Side-chain changes in a minibinder against a YcgL domain

The target was the bacterial YcgL domain-containing protein ENI94_08890, or possibly one domain of it.

Target sequence: MNCAIYKGSKKADHYLYVEREDDFDQVPQHLLEMLGELSLVVNIVLNEERRLAQANVKKVMQSLTEQGYYFQVPPQPEIHGREYPSRSLR

Starting sequence of the 70-residue minibinder: QSKLEQLRELLEAAKKRFGDSSARFLIRQAFVMLTGEDPFPAGYRLSLKEWKKYIKIVEKKIKELEKELQ

Folding the sequences together gives this model.
Amino acid sequence: MNCAIYKGSKKADHYLYVEREDDFDQVPQHLLEMLGELSLVVNIVLNEERRLAQANVKKVMQSLTEQGYYFQVPPQPEIHGREYPSRSLR
Amino acid sequence: QSKLEQLRELLEAAKKRFGDSSARFLIRQAFVMLTGEDPFPAGYRLSLKEWKKYIKIVEKKIKELEKELQ
Repeated sequence: MNCAIYKGSKKADHYLYVEREDDFDQVPQHLLEMLGELSLVVNIVLNEERRLAQANVKKVMQSLTEQGYYFQVPPQPEIHGREYPSRSLR
Repeated sequence: QSKLEQLRELLEAAKKRFGDSSARFLIRQAFVMLTGEDPFPAGYRLSLKEWKKYIKIVEKKIKELEKELQ
């Protein structure tokens, strides 16, 4: 499954995923207005074997199929017990 | 699309977006493809020096993969 990932000019660390470049037909108007001017970040190929850094690949693929987009907000800082800047981790 | 081709696209996009938060996003994705784990906690911001460092690490890993596929 092909995926084009966009960012908006108004929101840092917010990403909009669509199946095809420039295909925003199914994206809610209020979301497009909130994001502002969209710019392409990268094209990526999704499959169930491929891992995404800050999203669940199966949920992303399902949302693209069912809704025509996937919207990613910035990850919230995790409570202790995970990889965190204050730890000596790889 | 192969893993190597995808990694190259991620690297090029990160270089193109130098100094932008999306470069951090792209580098994290490259590391997840290489190692299976995101190396950074949520909300971690890369400095310019760190960004340059991690780009070189990804380049090195891509070269290693090229040798393994030959």

All structures, and the direction of every change in binding, were predicted by computation and were not checked by measurement.

Trial 1 changed alanine 42 to glycine in a loop of the starting design, and was predicted to be neutral. Ala42 had rested against the target's Pro75, whereas glycine, with no side chain, made no lasting contact. The binder's Ser22 also lost its packing with target Val41. These small contacts appeared dispensable, but removing them brought no gain and the change was not kept.

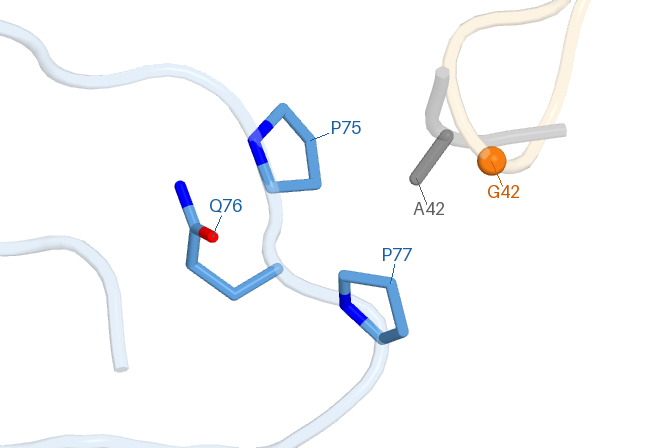
Alanine 42 to glycine, with the old side chain in gray, the new residue in orange, and target Pro75, Gln76 and Pro77 in blue. The close-ups each come from a single predicted structure, whose polar contacts are dashed; the description keeps to bonds found in a majority of the models.

Trial 2, alanine 13 to valine in the binder's first helix, was also predicted to be neutral. Alanine had packed against target Val42, while the bulkier valine only grazed target Val41. Elsewhere, the binder's Glu9 gained packing with target Val42, its Ser21 backbone formed a hydrogen bond to target Tyr15, and its Gln1 left target Val45. The gains and losses may have cancelled, and alanine stayed.

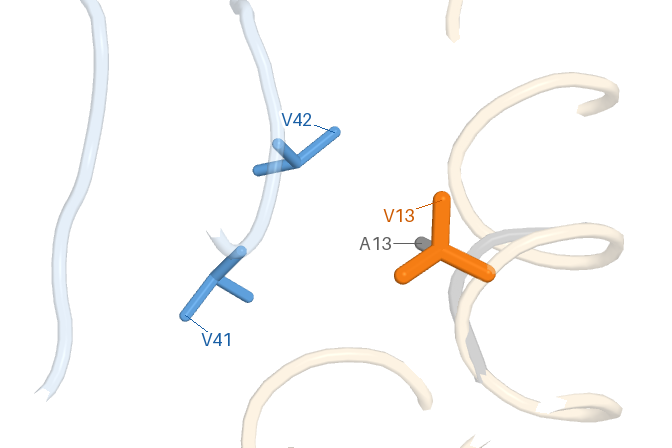
Alanine 13 to valine, beside target Val41 and Val42.

Trial 3 combined phenylalanine 25 to threonine, in the second helix, with proline 41 to histidine, in a loop. The pair was predicted to be strongly deleterious, and the variant could not be placed reliably on the target. Phe25 had packed against Ile5 and Tyr15 in the target's strands, whereas Pro41 had no stable contact. Replacing a large nonpolar ring with a small polar group was the likelier cause, although the trial did not separate the changes. Both were discarded.

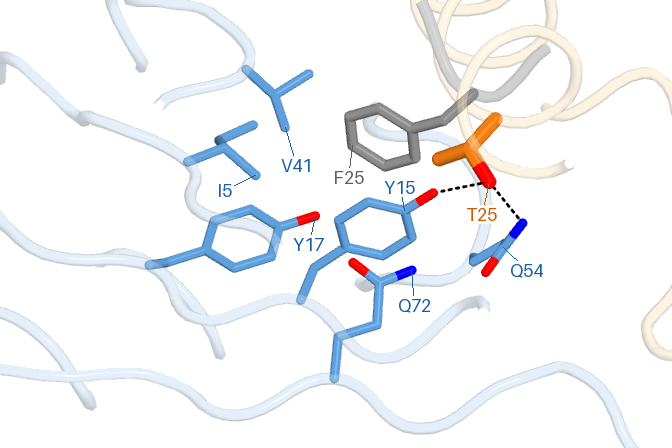
Phenylalanine 25 to threonine, with target Ile5, Tyr15, Tyr17 and Val41.

Trial 4 changed leucine 10 to valine in the first helix, and serine 22 to threonine, glutamine 29 to arginine and valine 32 to leucine in the second. This set was predicted to be strongly deleterious and was rejected. Each original residue had touched the target, with Gln29 hydrogen bonding to the backbone of target Arg51 and Ala53 and Val32 packing against the same residues. A new arginine near target Arg51 might have been repelled, but no dependable complex emerged and no one change could be blamed.

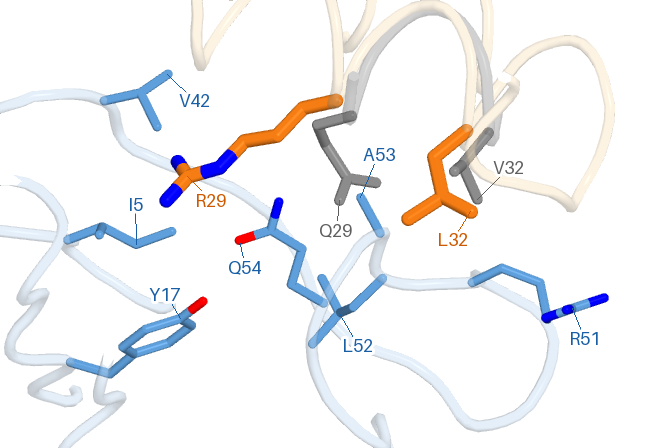
Glutamine 29 to arginine and valine 32 to leucine, overlaid on the earlier design's pose near target Arg51, Leu52 and Ala53.

In trial 5, phenylalanine 25 to isoleucine and arginine 28 to threonine were together predicted to be strongly deleterious. The binding arrangement became uncertain, and neither change was kept. Isoleucine preserved the nonpolar character of Phe25 but lacked the flat ring that had met target Ile5 and Tyr15. Threonine was much shorter than Arg28, which had lain against target Gln54. Both replacements also branch near the backbone, which may have suited the second helix poorly.

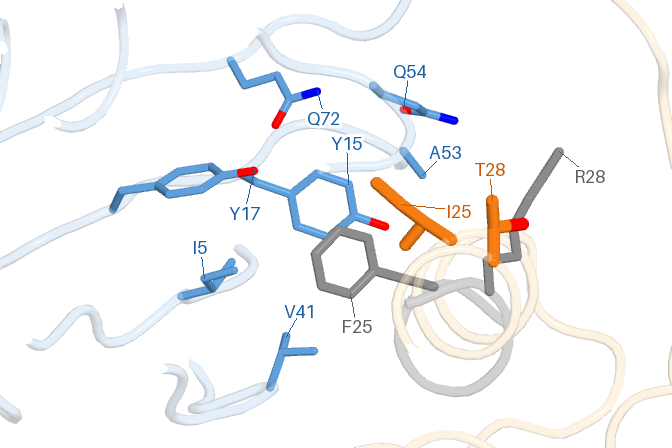
Phenylalanine 25 to isoleucine and arginine 28 to threonine, with target Ile5, Tyr15 and Gln54.

Trial 6 paired alanine 13 to valine with glycine 36 to tryptophan, and the predicted effect was neutral. Val13 again only brushed target Val41. In the binder's loop, Trp36 kept the backbone hydrogen bond to target Arg51 and added packing against target Glu49, while the binder's Gln6 lost its hold on target Arg50. The loop seemed to have room for a large side chain, perhaps because its hydrogen bond came from the main chain. The starting design remained the best design so far.

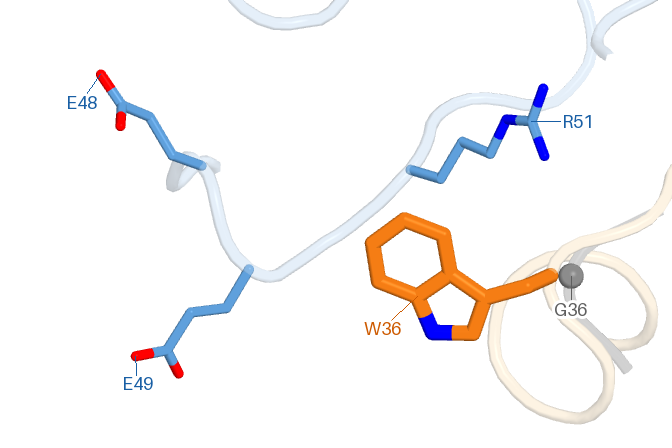
Glycine 36 to tryptophan, near target Glu48, Glu49 and Arg51.

Trial 7 changed phenylalanine 25 to valine alone. It was predicted to be strongly deleterious, and no trustworthy bound structure resulted. This isolated position 25 and suggested that a small branched side chain could not replace the ring's broad contact with target Ile5 and Tyr15. Losing the ring could therefore have been enough to explain trials 3 and 5 as well. Phe25 was retained.

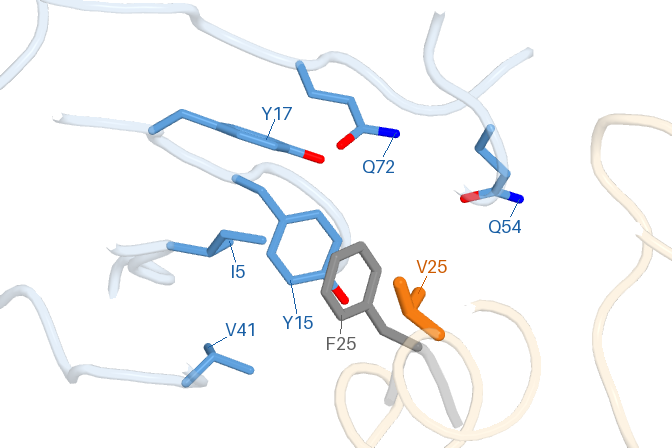
Phenylalanine 25 to valine, among target Ile5, Tyr15, Tyr17 and Val41.

Trial 8 introduced glutamine 6 to glutamate and arginine 28 to lysine, a combination predicted to be deleterious. From the first helix, Gln6 had hydrogen bonded to target Arg50 and to the backbone of target Asn43 and Val45. Glutamate cannot donate hydrogen bonds as an amide does, and lysine may have fitted target Gln54 less well than arginine. The variant's placement was too uncertain to test either idea, and it was dropped.

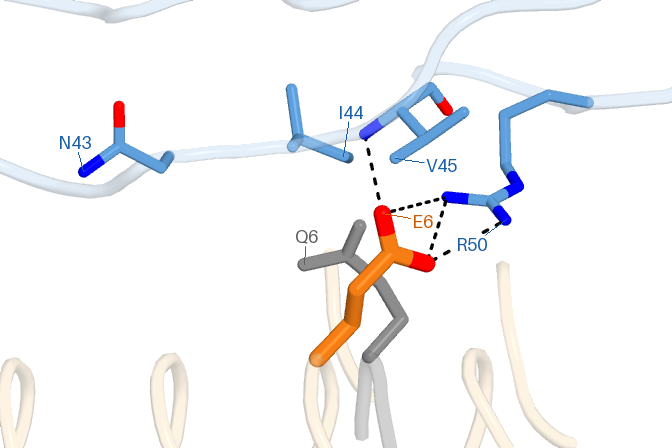
Glutamine 6 to glutamate, with target Asn43, Ile44, Val45 and Arg50.

Trial 9 changed glutamate 9 to arginine, aspartate 20 to glutamine, serine 22 to threonine and proline 41 to arginine. The result was predicted to be neutral. Arg9 hydrogen bonded to the backbone of target Asn43, Thr22 hydrogen bonded to target Tyr15, and Arg41 formed a salt bridge with target Glu78. Against this, the loop residue Gln20 lost the salt bridge that aspartate had made with target Lys7. Exposed polar contacts compete with water, which may explain why the new ones brought no net gain. None of the changes was carried forward.

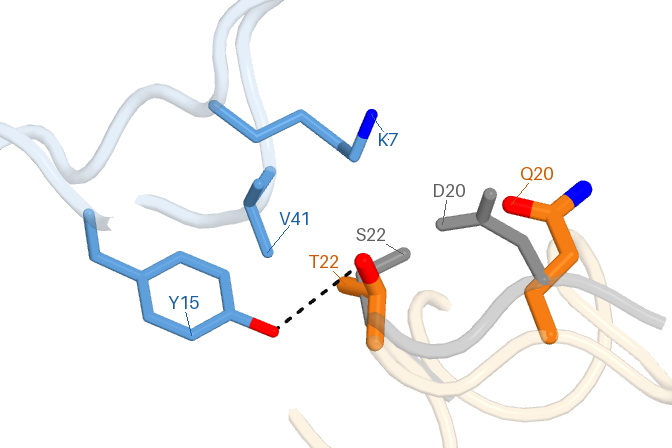
Serine 22 to threonine and aspartate 20 to glutamine, beside target Lys7, Tyr15 and Val41.

Trial 10 changed serine 22 to alanine, glutamine 29 to glutamate and methionine 33 to valine in the second helix, along with glycine 43 to aspartate in a loop. Together they were predicted to be beneficial. Ala22 stayed against target Val41 and made a backbone hydrogen bond to target Tyr15. Glu29 gave up glutamine's contacts with target Ile44 and Arg51, but packed against target Leu52 and Ala53 and kept the hydrogen bond to the latter's backbone. Val33, like methionine, only grazed target Arg50, and position 43 still had no stable contact.

Alanine favors helices, and glutamate may have complemented the positive charge of target Arg50 and Arg51, although no change was isolated. The binder's N-terminal contacts also shifted, with Gln1 gaining hydrogen bonds as Gln6 lost some. This variant became the best design so far.

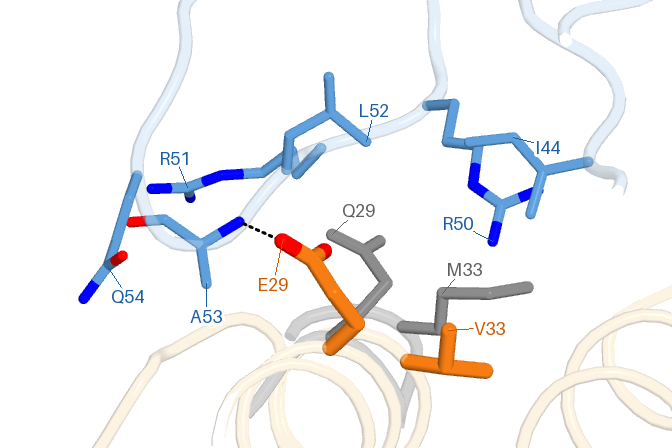
Glutamine 29 to glutamate and methionine 33 to valine, with target Ile44 and Arg50 through Gln54.

Trial 11 added glutamate 9 to threonine and lysine 16 to arginine, both in the first helix, and was predicted to be beneficial. Thr9 lightly touched target Val42 and Asn43, much as glutamate had, and Arg16 just reached target Val41, where lysine had made no lasting contact. Hydrogen bonds from the binder's Gln1 and Ala22 disappeared, so the contacts did not explain the gain. Both changes were carried forward into the best design so far.

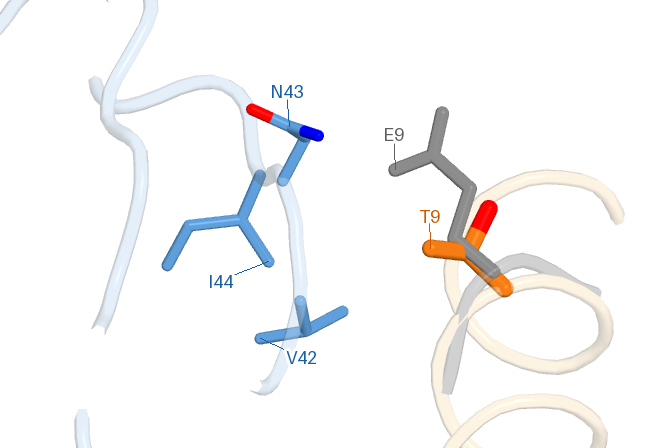
Glutamate 9 to threonine, next to target Val42, Asn43 and Ile44.

In trial 12, aspartate 20 to glutamate with phenylalanine 25 to tyrosine was predicted to be strongly deleterious. Glu20 kept the negative charge but lost the salt bridge to target Lys7. Tyr25 still packed against target Tyr15 and gained a hydrogen bond to target Tyr17, but no longer packed against target Ile5. Since trial 9 had tolerated losing the salt bridge, albeit among other changes, a poor fit of the added hydroxyl seemed the more plausible cause. Neither change was kept.

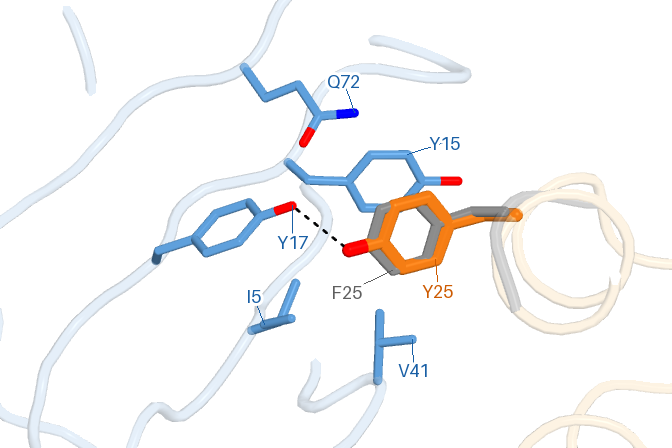
Phenylalanine 25 to tyrosine, with target Ile5, Tyr15 and Tyr17.

Trial 13 made a single change in the first helix, arginine 17 to histidine, which was predicted to be strongly deleterious. Histidine preserved the packing against target Val41 and the hydrogen bond to the backbone of target Leu40, but lost the one to target Ser39. Backbone hydrogen bonds from the binder's Ser21 and Gly36 also vanished. Arginine's reach and charged, hydrogen-donating tip probably helped seat the binder along this strand, and it was retained.

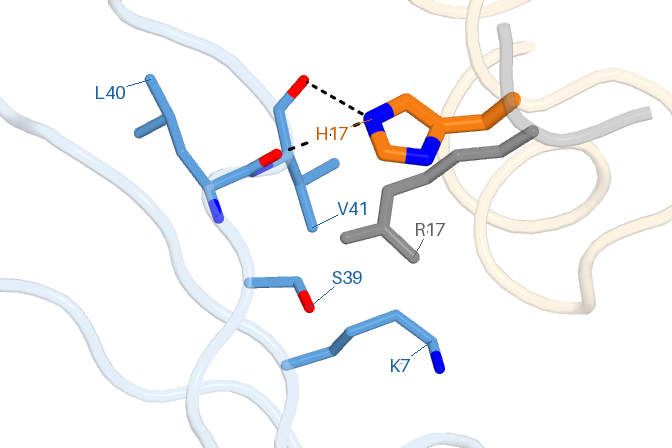
Arginine 17 to histidine, beside target Lys7, Ser39, Leu40 and Val41.

Trial 14 changed arginine 24 to histidine and glycine 36 to leucine. The predicted effect was strongly deleterious, with no reliable model of the complex, and the pair was rejected. Arg24, in the second helix, had formed a salt bridge with Asp13 in a target loop, which a shorter, mostly uncharged histidine would struggle to maintain. The earlier tolerance of tryptophan at position 36 pointed toward the arginine as the costlier loss, without clearing leucine.

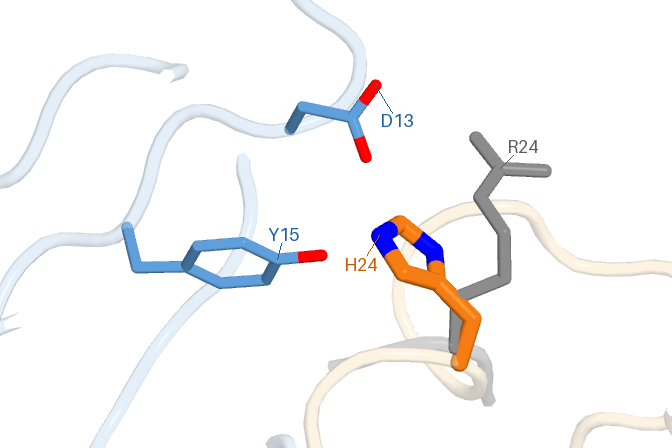
Arginine 24 to histidine, overlaid on the earlier design's pose near target Asp13 and Tyr15.

Trial 15 combined arginine 17 to histidine, aspartate 43 to serine, glutamate 68 to alanine and leucine 69 to alanine. It too was predicted to be strongly deleterious, and its position on the target was unresolved. Asp43 had only skimmed target Pro77, and Glu68 and Leu69, in the third helix, had no stable target contact. Given trial 13, His17 could have accounted for the result by itself. The set was discarded.

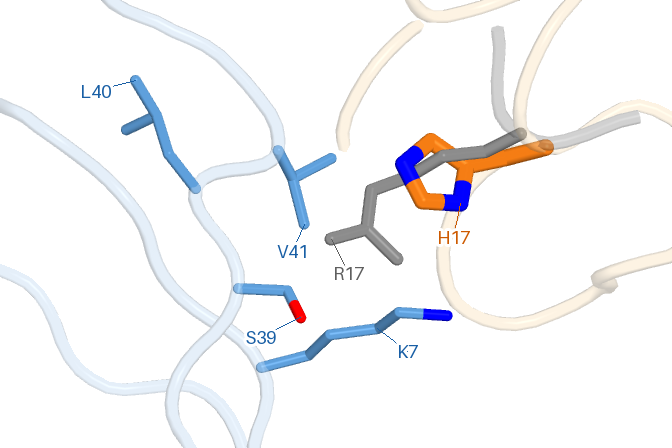
Arginine 17 to histidine in trial 15, with target Lys7, Ser39, Leu40 and Val41.

Trial 16, arginine 28 to glutamine with glutamate 29 back to glutamine, was predicted to be deleterious. Where Arg28 had packed against target Gln54, Gln28 made only glancing contact with it and with target Ala53. Gln29 held on to target Ala53 but lost the packing against target Leu52. Looser contact with this target loop, or the loss of negative charge near its arginines, may have been responsible. The best design so far was unchanged.

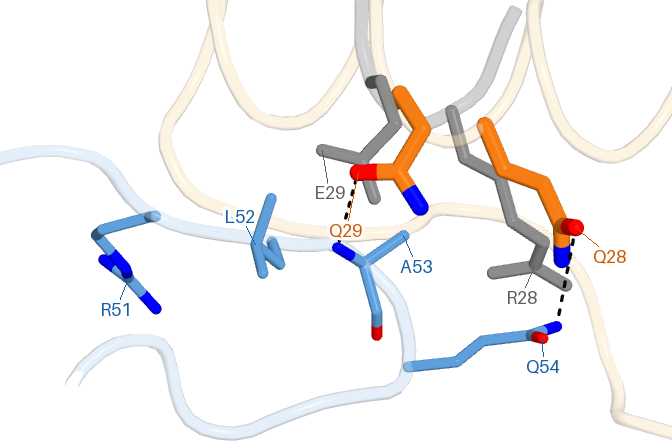
Arginine 28 to glutamine and glutamate 29 to glutamine, along target Arg51 through Gln54.

Trial 17 paired alanine 14 to leucine with arginine 28 to glutamine, and was predicted to be strongly deleterious. No credible bound arrangement was found, and both changes were dropped. Ala14, in the first helix, had made no lasting target contact, so leucine may have crowded the binder's own fold. That could have added to any cost of losing Arg28 from target Gln54, although neither change was tested alone.

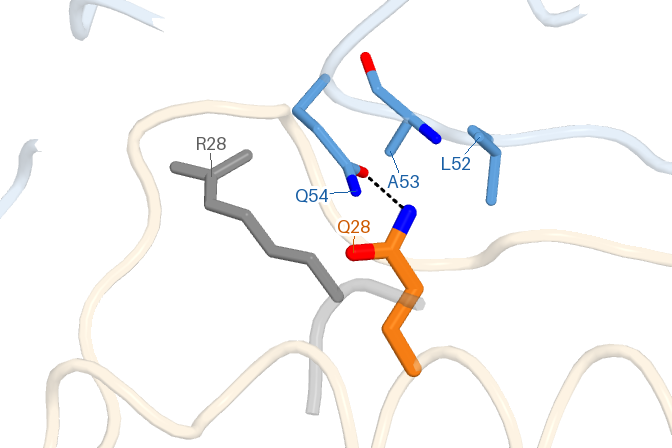
Arginine 28 to glutamine, near target Leu52, Ala53 and Gln54.

Trial 18 changed tryptophan 51 to valine in the binder's third helix and was predicted to be beneficial. Neither residue made a stable contact with the target, so the contacts offered no explanation. An indirect effect on how the binder's helices packed was possible. The change was kept.

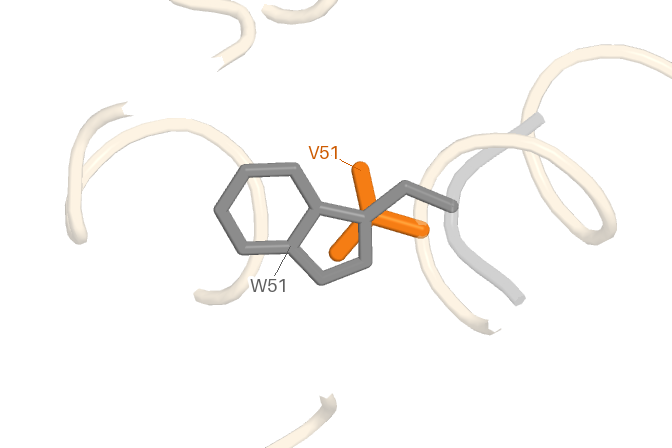
Tryptophan 51 to valine, with no target residue close enough to be drawn.

The design from trial 18 was the best overall. It carried Ala22, Glu29, Val33 and Asp43 from trial 10, Thr9 and Arg16 from trial 11, and Val51. Together these changes were predicted to be strongly beneficial relative to the start, and the interface was modelled with confidence.

Final sequence: QSKLEQLRTLLEAAKRRFGDSAARFLIREAFVVLTGEDPFPADYRLSLKEVKKYIKIVEKKIKELEKELQ

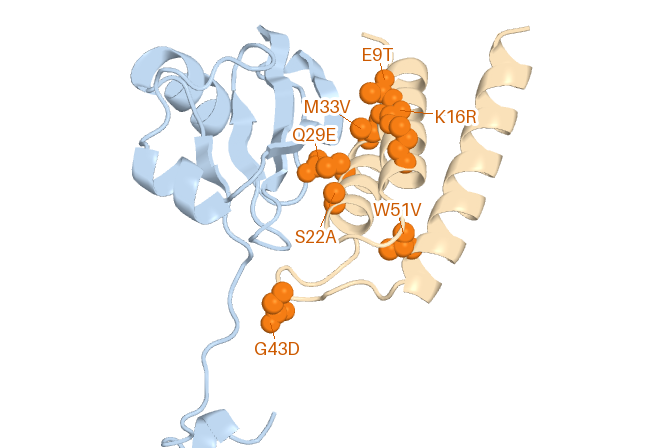
The whole final complex, with the target in pale blue, the binder in pale orange and the side chains that differ from the start as orange spheres.

Overall, the predictions favored a binder that covered the nonpolar face of the target's strands and held its edges with polar side chains. The clearest preferences, each supported by a single change, were phenylalanine at binder position 25, against target Ile5, Tyr15 and Val41, and arginine at position 17, reaching target Ser39 and Leu40. The binder's Ala13, Ala22 and Leu26 completed the nonpolar cover over target Val41 and Val42. Combined changes gave less direct support for Arg24 opposite target Asp13, and for Glu29, which lay with Val32 against the target loop around Leu52 and Ala53. They also supported keeping Arg28, although it was not among the final design's contacts.

The predictions argued against a smaller branched residue or tyrosine at binder position 25, and against histidine at 17 or 24, though only valine at 25 and histidine at 17 were tried alone. Extra contacts from binder loop positions 36 and 41 brought no net gain in the combinations tried. What the predictions favored was keeping the central ring and its flanking arginines intact while adjusting the residues around them, including valine in place of tryptophan at position 51, away from the interface.